# Reading a nanobody interface one mutation at a time

Our target is a DUF3782 domain-containing protein from a Magnetococcales bacterium; the sequence shown may be only one domain of it.

Target sequence: MEIDLLVVNTEVVVLVEVKSRLTEDDVREHLTRLAEFKDFFREYADKRIMGAVAGIVIGESVERFAVNEGLFVMVQSGESMQFANDPEFQPRVW

The binder is a nanobody, a single antibody domain that meets its target mainly through three loops, CDR1, CDR2 and CDR3.

Starting design: QVQLQESGGGLVQPGGSLRLSCAASGTTIEYNGLGWYRQAPGKERELVASIFSNDGTTYAESVEGRFTISRDNVKNTLYLQMNSLKPEDTAMYYCRDTYDFSWGQGTQVTVSS

Residues are numbered sequentially along each chain as shown, not by an antibody scheme. Every structure and every binding effect described here is computed; nothing has been measured at the bench.

The nanobody sits on a helical stretch of the target, Glu60 to Glu69, and on nearby loop residues, Gly70 and Asp86 to Val93. It is a mixed surface, with acids, arginines and a few greasy patches side by side.

CDR2 covers the end of the helix. The binder's Phe52 packs across the target's Asn68, Glu69, Gly70, Phe89, Pro91 and Arg92. Its Ser53 hydrogen-bonds to Asn68 and Glu69, Asn54 reaches Glu69 and Arg92, and Thr58 bonds to the backbone of Pro91. In CDR1, binder residues Asn32 and Gly33 both hydrogen-bond to the target's Asn68. In CDR3, Arg96 forms salt bridges with the target's Asp86 and Glu88, Tyr99 lies against Glu63, Arg64 and Val67, and Phe101 packs on Asp86. From the framework, Leu47 packs on Gln90.

Each mutant is built on the best design so far, which I call the current lead.

## 1. T58N

We begin at the end of CDR2, where the binder's Thr58 uses its side chain to hydrogen-bond to the backbone of the target's Pro91. The mutation swaps one small polar side chain for another. The mutant scores level with the current lead, which stays in place. Asn58 makes the same bond to Pro91, and that probably explains the small effect.

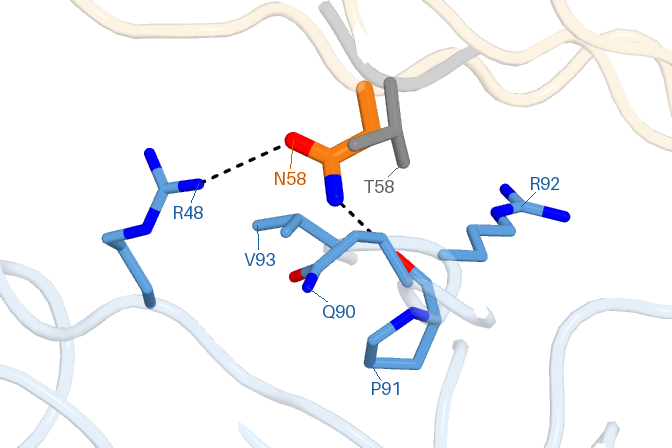
Close-up of T58N, with the old side chain in gray, the new one in orange and target residues, including Pro91, Arg92 and Val93, in blue. Throughout, dashed lines are the polar contacts of just the one model drawn; the text counts only contacts that most of the models share.

## 2. Y99F

In CDR3, the binder's Tyr99 packs on the target's Glu63, Arg64 and Val67. This mutation removes only the ring's hydroxyl. The mutant is predicted to bind worse, so the current lead stays. The prediction gives no reliable placement for Phe99, so there are no new contacts to read. The hydroxyl is the only thing lost, and it may matter beside such charged neighbors.

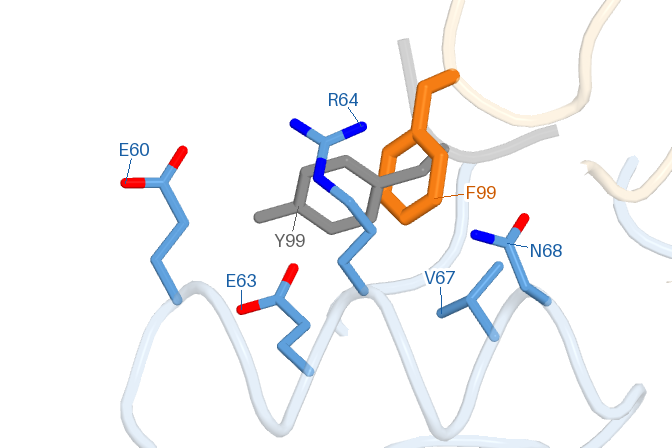
Close-up of Y99F beside the target's Glu63, Arg64 and Val67.

## 3. G33Y + S53W + G56H

Three mutations arrive together. Gly33 gives a backbone hydrogen bond to the target's Asn68. Ser53 bonds to Asn68 through both backbone and side chain, and to Glu69 through its side chain. Gly56 only grazes the target's Arg92. The triple mutant scores far below the current lead and is set aside. None of the three new side chains is placed with confidence. All are much bulkier than what they replace, so crowding is a fair guess, but we can't say which one does the damage.

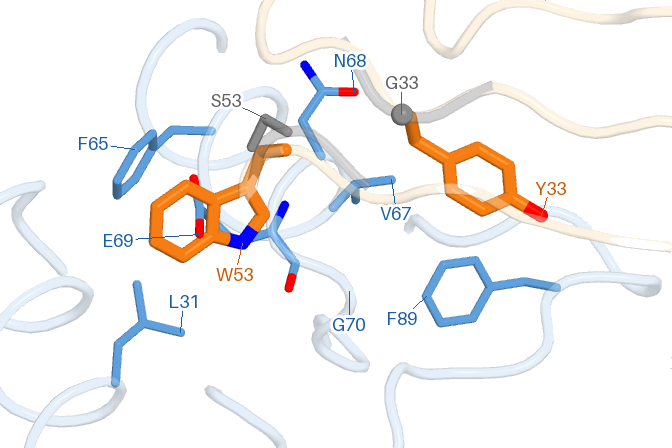
S53W and G33Y laid onto the earlier design's pose, near the target's Asn68, Glu69 and Phe89.

## 4. S53F + T58I + Y99R

Another triple touches Ser53, with its bonds to the target's Asn68 and Glu69; Thr58, with its bond to the backbone of Pro91; and Tyr99, packed on Glu63, Arg64 and Val67. This mutant, too, is predicted to bind far worse, and the current lead stands. Again no trustworthy pose emerges for the new residues. Arg99 would put a positive charge near the target's Arg64, a plausible problem, though the blame can't be divided among the three.

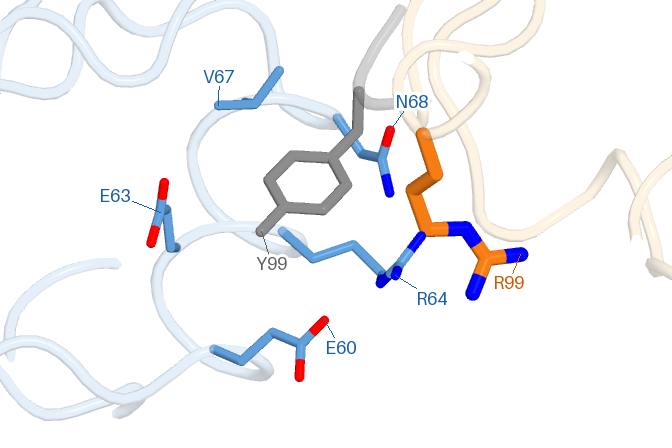
Y99R laid onto the earlier design's pose, near the target's Glu63, Arg64 and Val67.

## 5. N54S + T98Y + F101I

Here Asn54 hydrogen-bonds to the target's Glu69 and Arg92 and packs on both. Thr98 has only glancing contact with Val67 and Asp86, and Phe101 packs on Asp86. With all three mutations, the mutant is predicted to bind far better and becomes the current lead.

Ser54 keeps side-chain bonds to Glu69 and Arg92, Ile101 still packs on Asp86, and Tyr98 now packs on the target's Phe89. Elsewhere, the binder's Tyr37 gains a bond to the backbone of Glu88, and Thr58 moves from Pro91 to Val93. Arg96 gives up its salt bridge with Glu88. The aromatic pairing of Tyr98 with Phe89 is an attractive explanation, but the three mutations came together and the gain belongs to the set.

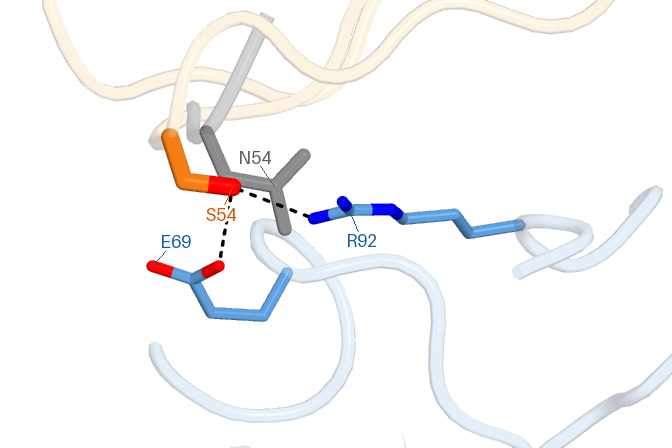
Close-up of N54S beside the target's Glu69 and Arg92.

## 6. Y99F

Back to Tyr99, now in the new lead, where it still packs on the target's Glu63, Arg64 and Val67. Does the same mutation behave differently here? The mutant scores far below the current lead, which is kept. Phe99 holds on to Arg64 and Val67 but loses Glu63, and the binder's Thr58 stops packing on Val93. As before, the missing hydroxyl is the likeliest root, although no hydrogen bond from it is listed in the lead.

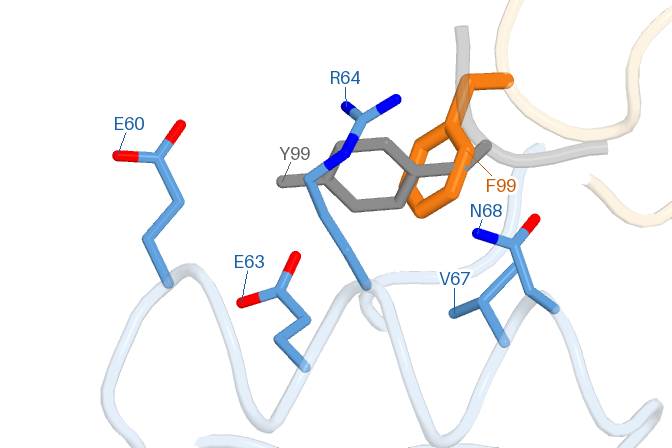
Close-up of Y99F in the newer design, beside the target's Glu63, Arg64 and Val67.

## 7. G56S

Gly56 in CDR2 has no side chain and only brushes the target's Arg92. Serine is about as small an addition as one can make. Even so, the mutant is predicted to bind far worse, and the current lead stays. Ser56 has no dependable position in the prediction. The contacts don't explain so large a drop; perhaps this turn needs glycine's freedom or its lack of bulk.

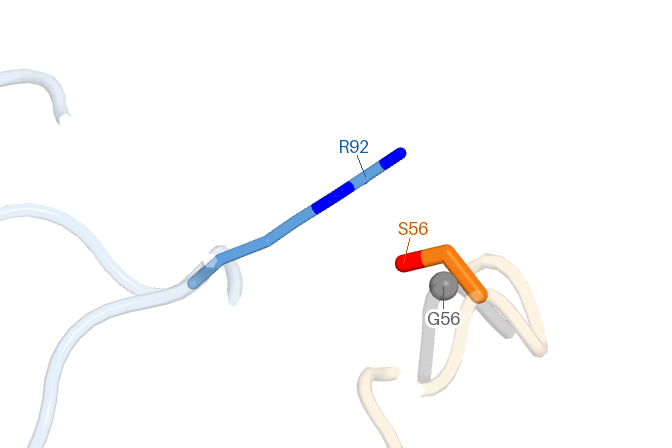
G56S laid onto the earlier design's pose, near the target's Arg92.

## 8. S53N

Ser53 shares a backbone-to-backbone hydrogen bond with the target's Asn68. Its side chain also bonds to Asn68's backbone and to Glu69, and packs on Asn68. The S53N mutant comes out about even with the current lead, so nothing is carried forward. Asn53 keeps the backbone pairing and the bond to Glu69, while the side-chain bond to Asn68 goes, as does Ser54's bond to Arg92. The contacts that survive may be enough to balance those that leave.

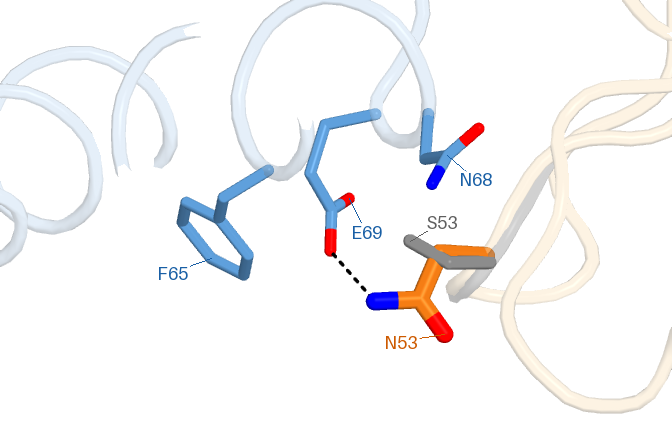
Close-up of S53N beside the target's Asn68 and Glu69.

## 9. T58N

We have seen this mutation before, but its surroundings have changed: Thr58 now bonds to the backbone of the target's Val93 and packs on it. This time the mutant is predicted to bind better, and it becomes the current lead. Asn58 bonds to the backbones of both Pro91 and Val93 and packs on Arg92 and Val93. Its longer polar side chain probably reaches more of this strand of loop. The lesson is about context: one mutation can be neutral in one design and helpful in another.

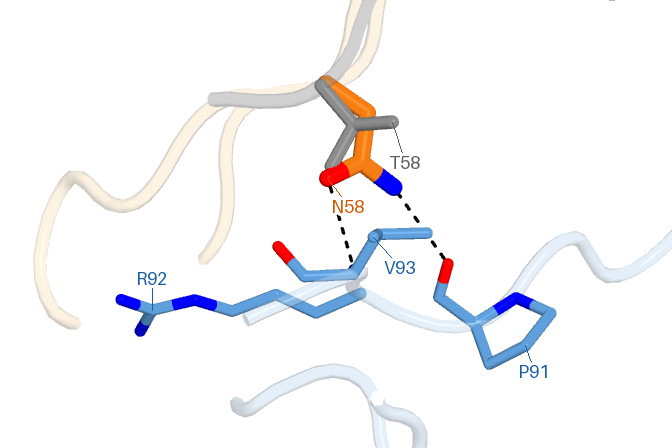
Close-up of T58N in the newer design, beside the target's Pro91, Arg92 and Val93.

## 10. F52R

Phe52, in CDR2, packs on the target's Glu69, Gly70 and Arg92. The mutation trades a greasy ring for a long, positively charged chain. The mutant is expected to hurt binding badly, and the current lead remains. Arg52 can't be placed with confidence. Losing the aromatic surface is one likely cause; bringing a positive charge toward Arg92 could be another.

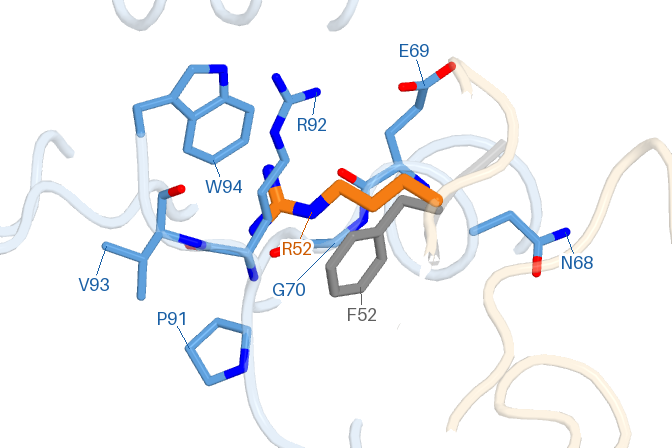
F52R laid onto the earlier design's pose, near the target's Glu69, Gly70 and Arg92.

## 11. S54T

Ser54 hydrogen-bonds through its side chain to the target's Glu69 and Arg92. Threonine keeps the hydroxyl and adds a methyl group. This mutant scores below the current lead and is not kept. Thr54 still bonds to Glu69 but loses Arg92. Farther away, Tyr99 gains a bond to Glu63 and Trp103 one to Glu88, while Tyr37 and Arg45 both lose their links to Glu88, and Ser53 loses one to Asn68. The extra methyl may be just enough to disturb a tight fit.

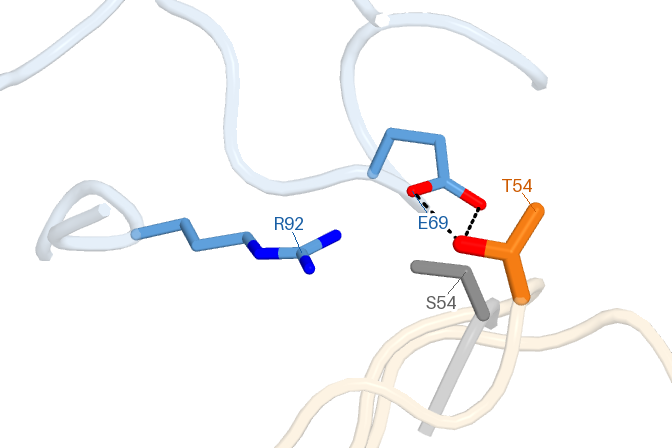
Close-up of S54T beside the target's Glu69 and Arg92.

## 12. Y98F

Tyr98 packs on the target's Phe89, and this mutation tests its hydroxyl. The mutant is predicted to bind worse, leaving the current lead unchanged. Phe98 still packs on Phe89, but the binder's Tyr37 no longer bonds to the backbone of Glu88. So the ring contact alone isn't the full story, and the tyrosine hydroxyl appears to contribute, perhaps indirectly.

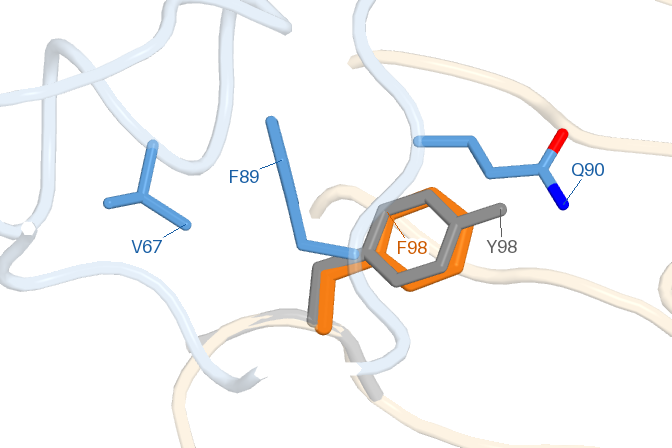
Close-up of Y98F beside the target's Val67, Phe89 and Gln90.

## 13. G33A + Y99L + D100G

Gly33 supplies a backbone bond to the target's Asn68, Tyr99 packs on Glu63, Arg64 and Val67, and Asp100 forms a salt bridge with Arg64. Changed together, they give a mutant predicted to bind far worse; the current lead stays. Ala33 keeps its backbone bond, and Leu99 keeps Arg64 and Val67 but not Glu63. Gly100 has no lasting contact with the target. Losing the salt bridge is a sensible suspect, yet the aromatic ring goes too, and the two can't be separated.

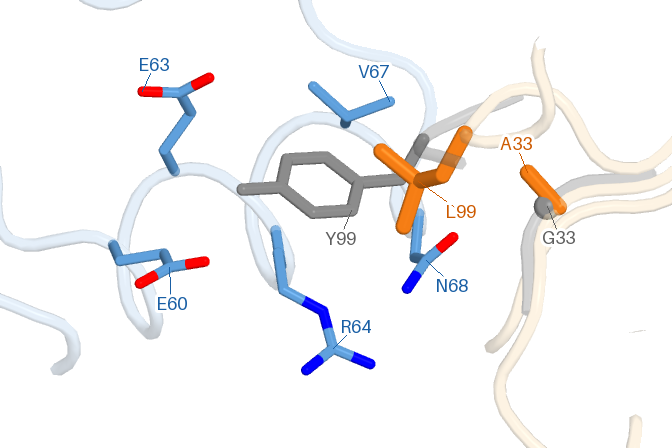
Close-up of Y99L and G33A beside the target's Glu63, Arg64, Val67 and Asn68.

## 14. F52Q

We return to Phe52 and its packing on the target's Glu69, Gly70 and Arg92, this time with a polar replacement that carries no charge. The mutant again scores far below the current lead, which holds. Gln52 has no clear pose. Because a neutral side chain fares so poorly as well, charge alone can't account for the arginine result; losing the greasy aromatic ring fits both.

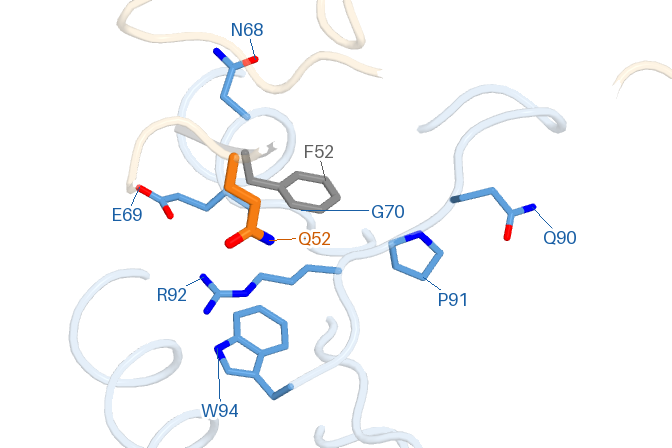
F52Q laid onto the earlier design's pose, near the target's Glu69, Gly70 and Arg92.

## 15. S54N + Y99E + I101V

Ser54 bonds to the target's Glu69 and Arg92, Tyr99 packs on Glu63, Arg64 and Val67, and Ile101 packs on Asp86. The triple mutant is predicted to bind worse and goes no further. Asn54 keeps both partners. Glu99 packs only on Arg64, though it gains a bond to Asn68, and Val101 drops away from Asp86. Some new contacts appear in CDR2, while Arg45 loses its salt bridge with Glu88. Less packing in CDR3 is the simplest reading, with no single mutation to blame.

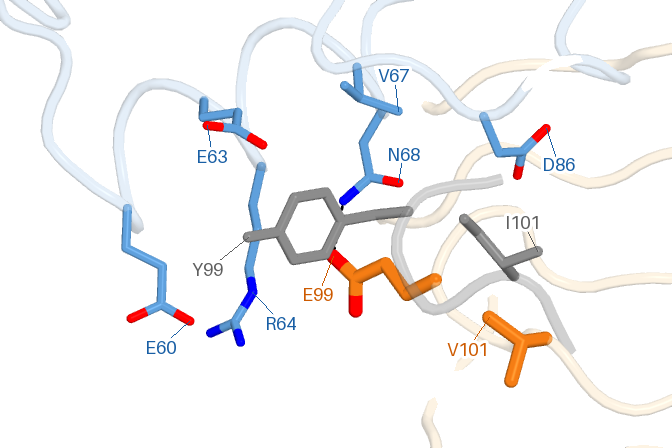
Close-up of Y99E and I101V beside the target's Glu63, Arg64, Asn68 and Asp86.

## 16. N58Y

Asn58 bonds to the backbones of the target's Pro91 and Val93 and packs on Arg92 and Val93. Would a large aromatic do more? The mutant is predicted to bind far worse, and the current lead stays. Tyr58 finds no convincing placement. Threonine and asparagine both work here, so tyrosine's size is the likely obstacle.

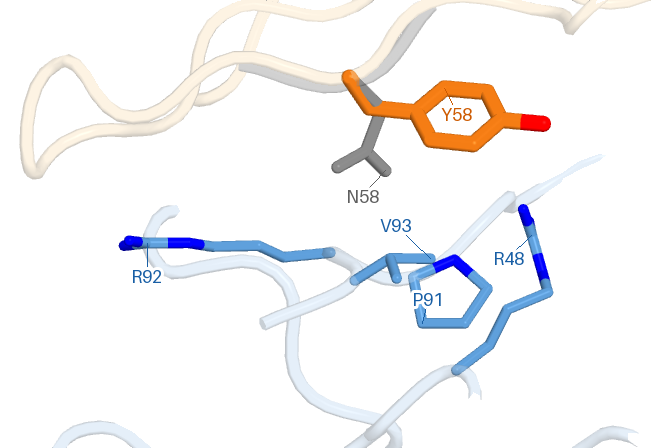
N58Y laid onto the earlier design's pose, near the target's Pro91, Arg92 and Val93.

## 17. S53G

Ser53 pairs backbone to backbone with the target's Asn68, while its side chain adds contacts to Asn68 and Glu69. Glycine deletes that side chain altogether. The mutant is predicted to bind better and takes over as the current lead. Only the backbone pairing with Asn68 remains. A contact count would have suggested the opposite; perhaps the side chain was costing more in fit than its bonds returned.

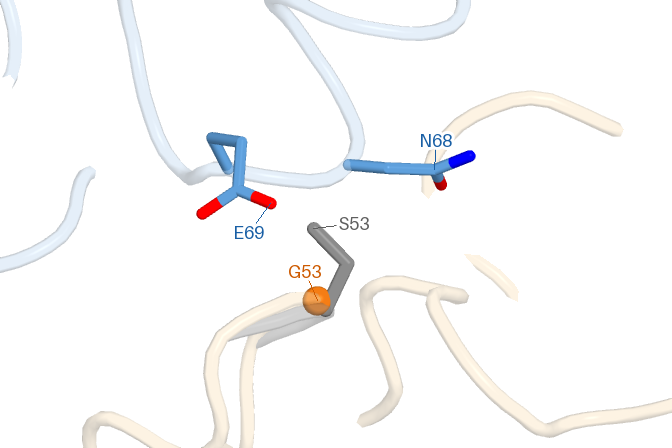
Close-up of S53G beside the target's Asn68 and Glu69.

## 18. Y31K + G53D + Y99F

Tyr31 lightly touches the target's Asn68, Gly53 holds its backbone pairing with Asn68, and Tyr99 packs on Glu63, Arg64 and Val67. The combined mutant scores far below the current lead, which is retained. Lys31 touches no more than Tyr31 did, and Phe99 keeps all three packing partners. Asp53 keeps the backbone pairing but sets a negative charge close to the target's Glu69. That repulsion probably contributes, alongside whatever the lost Tyr99 hydroxyl costs.

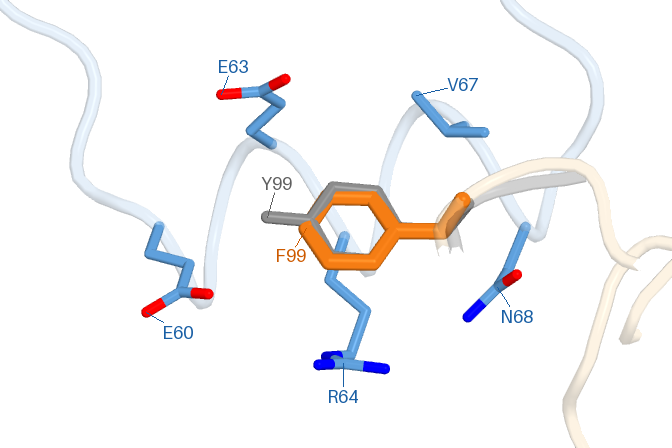
Close-up of Y99F in this combined mutant, beside the target's Glu63, Arg64 and Val67.

## 19. N32S + G56Y + R96H

Asn32 makes slight contact with the target's Asn68, Gly56 skims Arg92, and Arg96 forms a salt bridge with Asp86. This mutant is predicted to bind far worse, so the current lead is unchanged. Tyr56 actually gains contacts, packing on Arg92 and bonding to the backbone of Val93. His96 keeps only a hydrogen bond to Asp86. A weakened charge pairing there is a reasonable inference, but the three effects remain tangled.

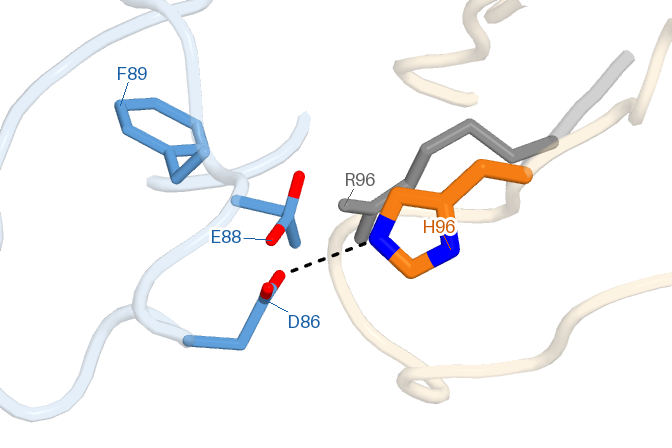
Close-up of R96H beside the target's Asp86, Glu88 and Phe89.

## The final design, and what this target wants

The best design overall is the S53G mutant. Relative to the start it carries S53G + N54S + T58N + T98Y + F101I, and it is predicted to bind far better.

Final design: QVQLQESGGGLVQPGGSLRLSCAASGTTIEYNGLGWYRQAPGKERELVASIFGSDGTNYAESVEGRFTISRDNVKNTLYLQMNSLKPEDTAMYYCRDYYDISWGQGTQVTVSS

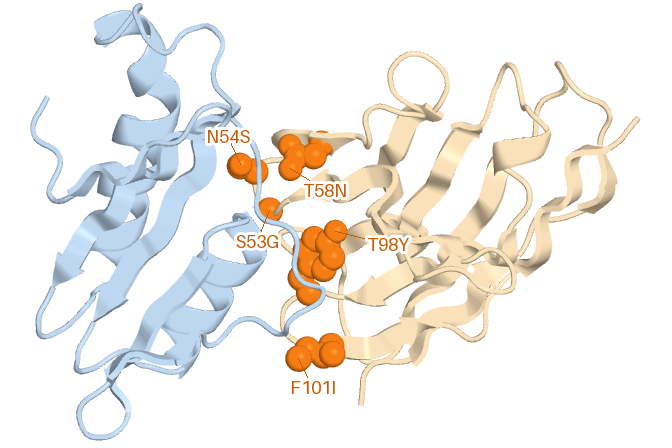
The whole final complex, with the target in pale blue, the binder in pale orange and the side chains that differ from the start as orange spheres.

So what do the predictions favor? At binder position 52, a greasy aromatic: Phe52 packs on the target's Glu69, Gly70 and Arg92, and both polar replacements fare far worse. At 53, very little: glycine leads, serine and asparagine trail it, and the mutants with large or acidic residues there do badly, though always in company. At 54, serine suits Glu69 and Arg92 better than threonine; asparagine was replaced or introduced only alongside other changes, so its standing is less certain.

Position 56 favors glycine, since even serine is predicted to cost a great deal. Position 58 wants a modest polar side chain that can reach the backbones around Pro91 and Val93, and not a bulky tyrosine.

In CDR3, tyrosine is favored at 99, against Glu63, Arg64 and Val67. Removing its hydroxyl hurts in both single tests, and every other replacement appears in a losing combination. Tyrosine also beats phenylalanine at 98, facing Phe89. Arg96 and Asp100 offer charges that complement the target's Asp86 and Arg64; keeping them looks prudent, though neither was tested alone. Isoleucine at 101 packs on Asp86 in the best design, but its own share of the gain is unknown.

The broader habit to avoid is filling space for its own sake. On this surface, the predictions reward small residues in the CDR2 turn, aromatics at a few chosen points, and charges set opposite their partners.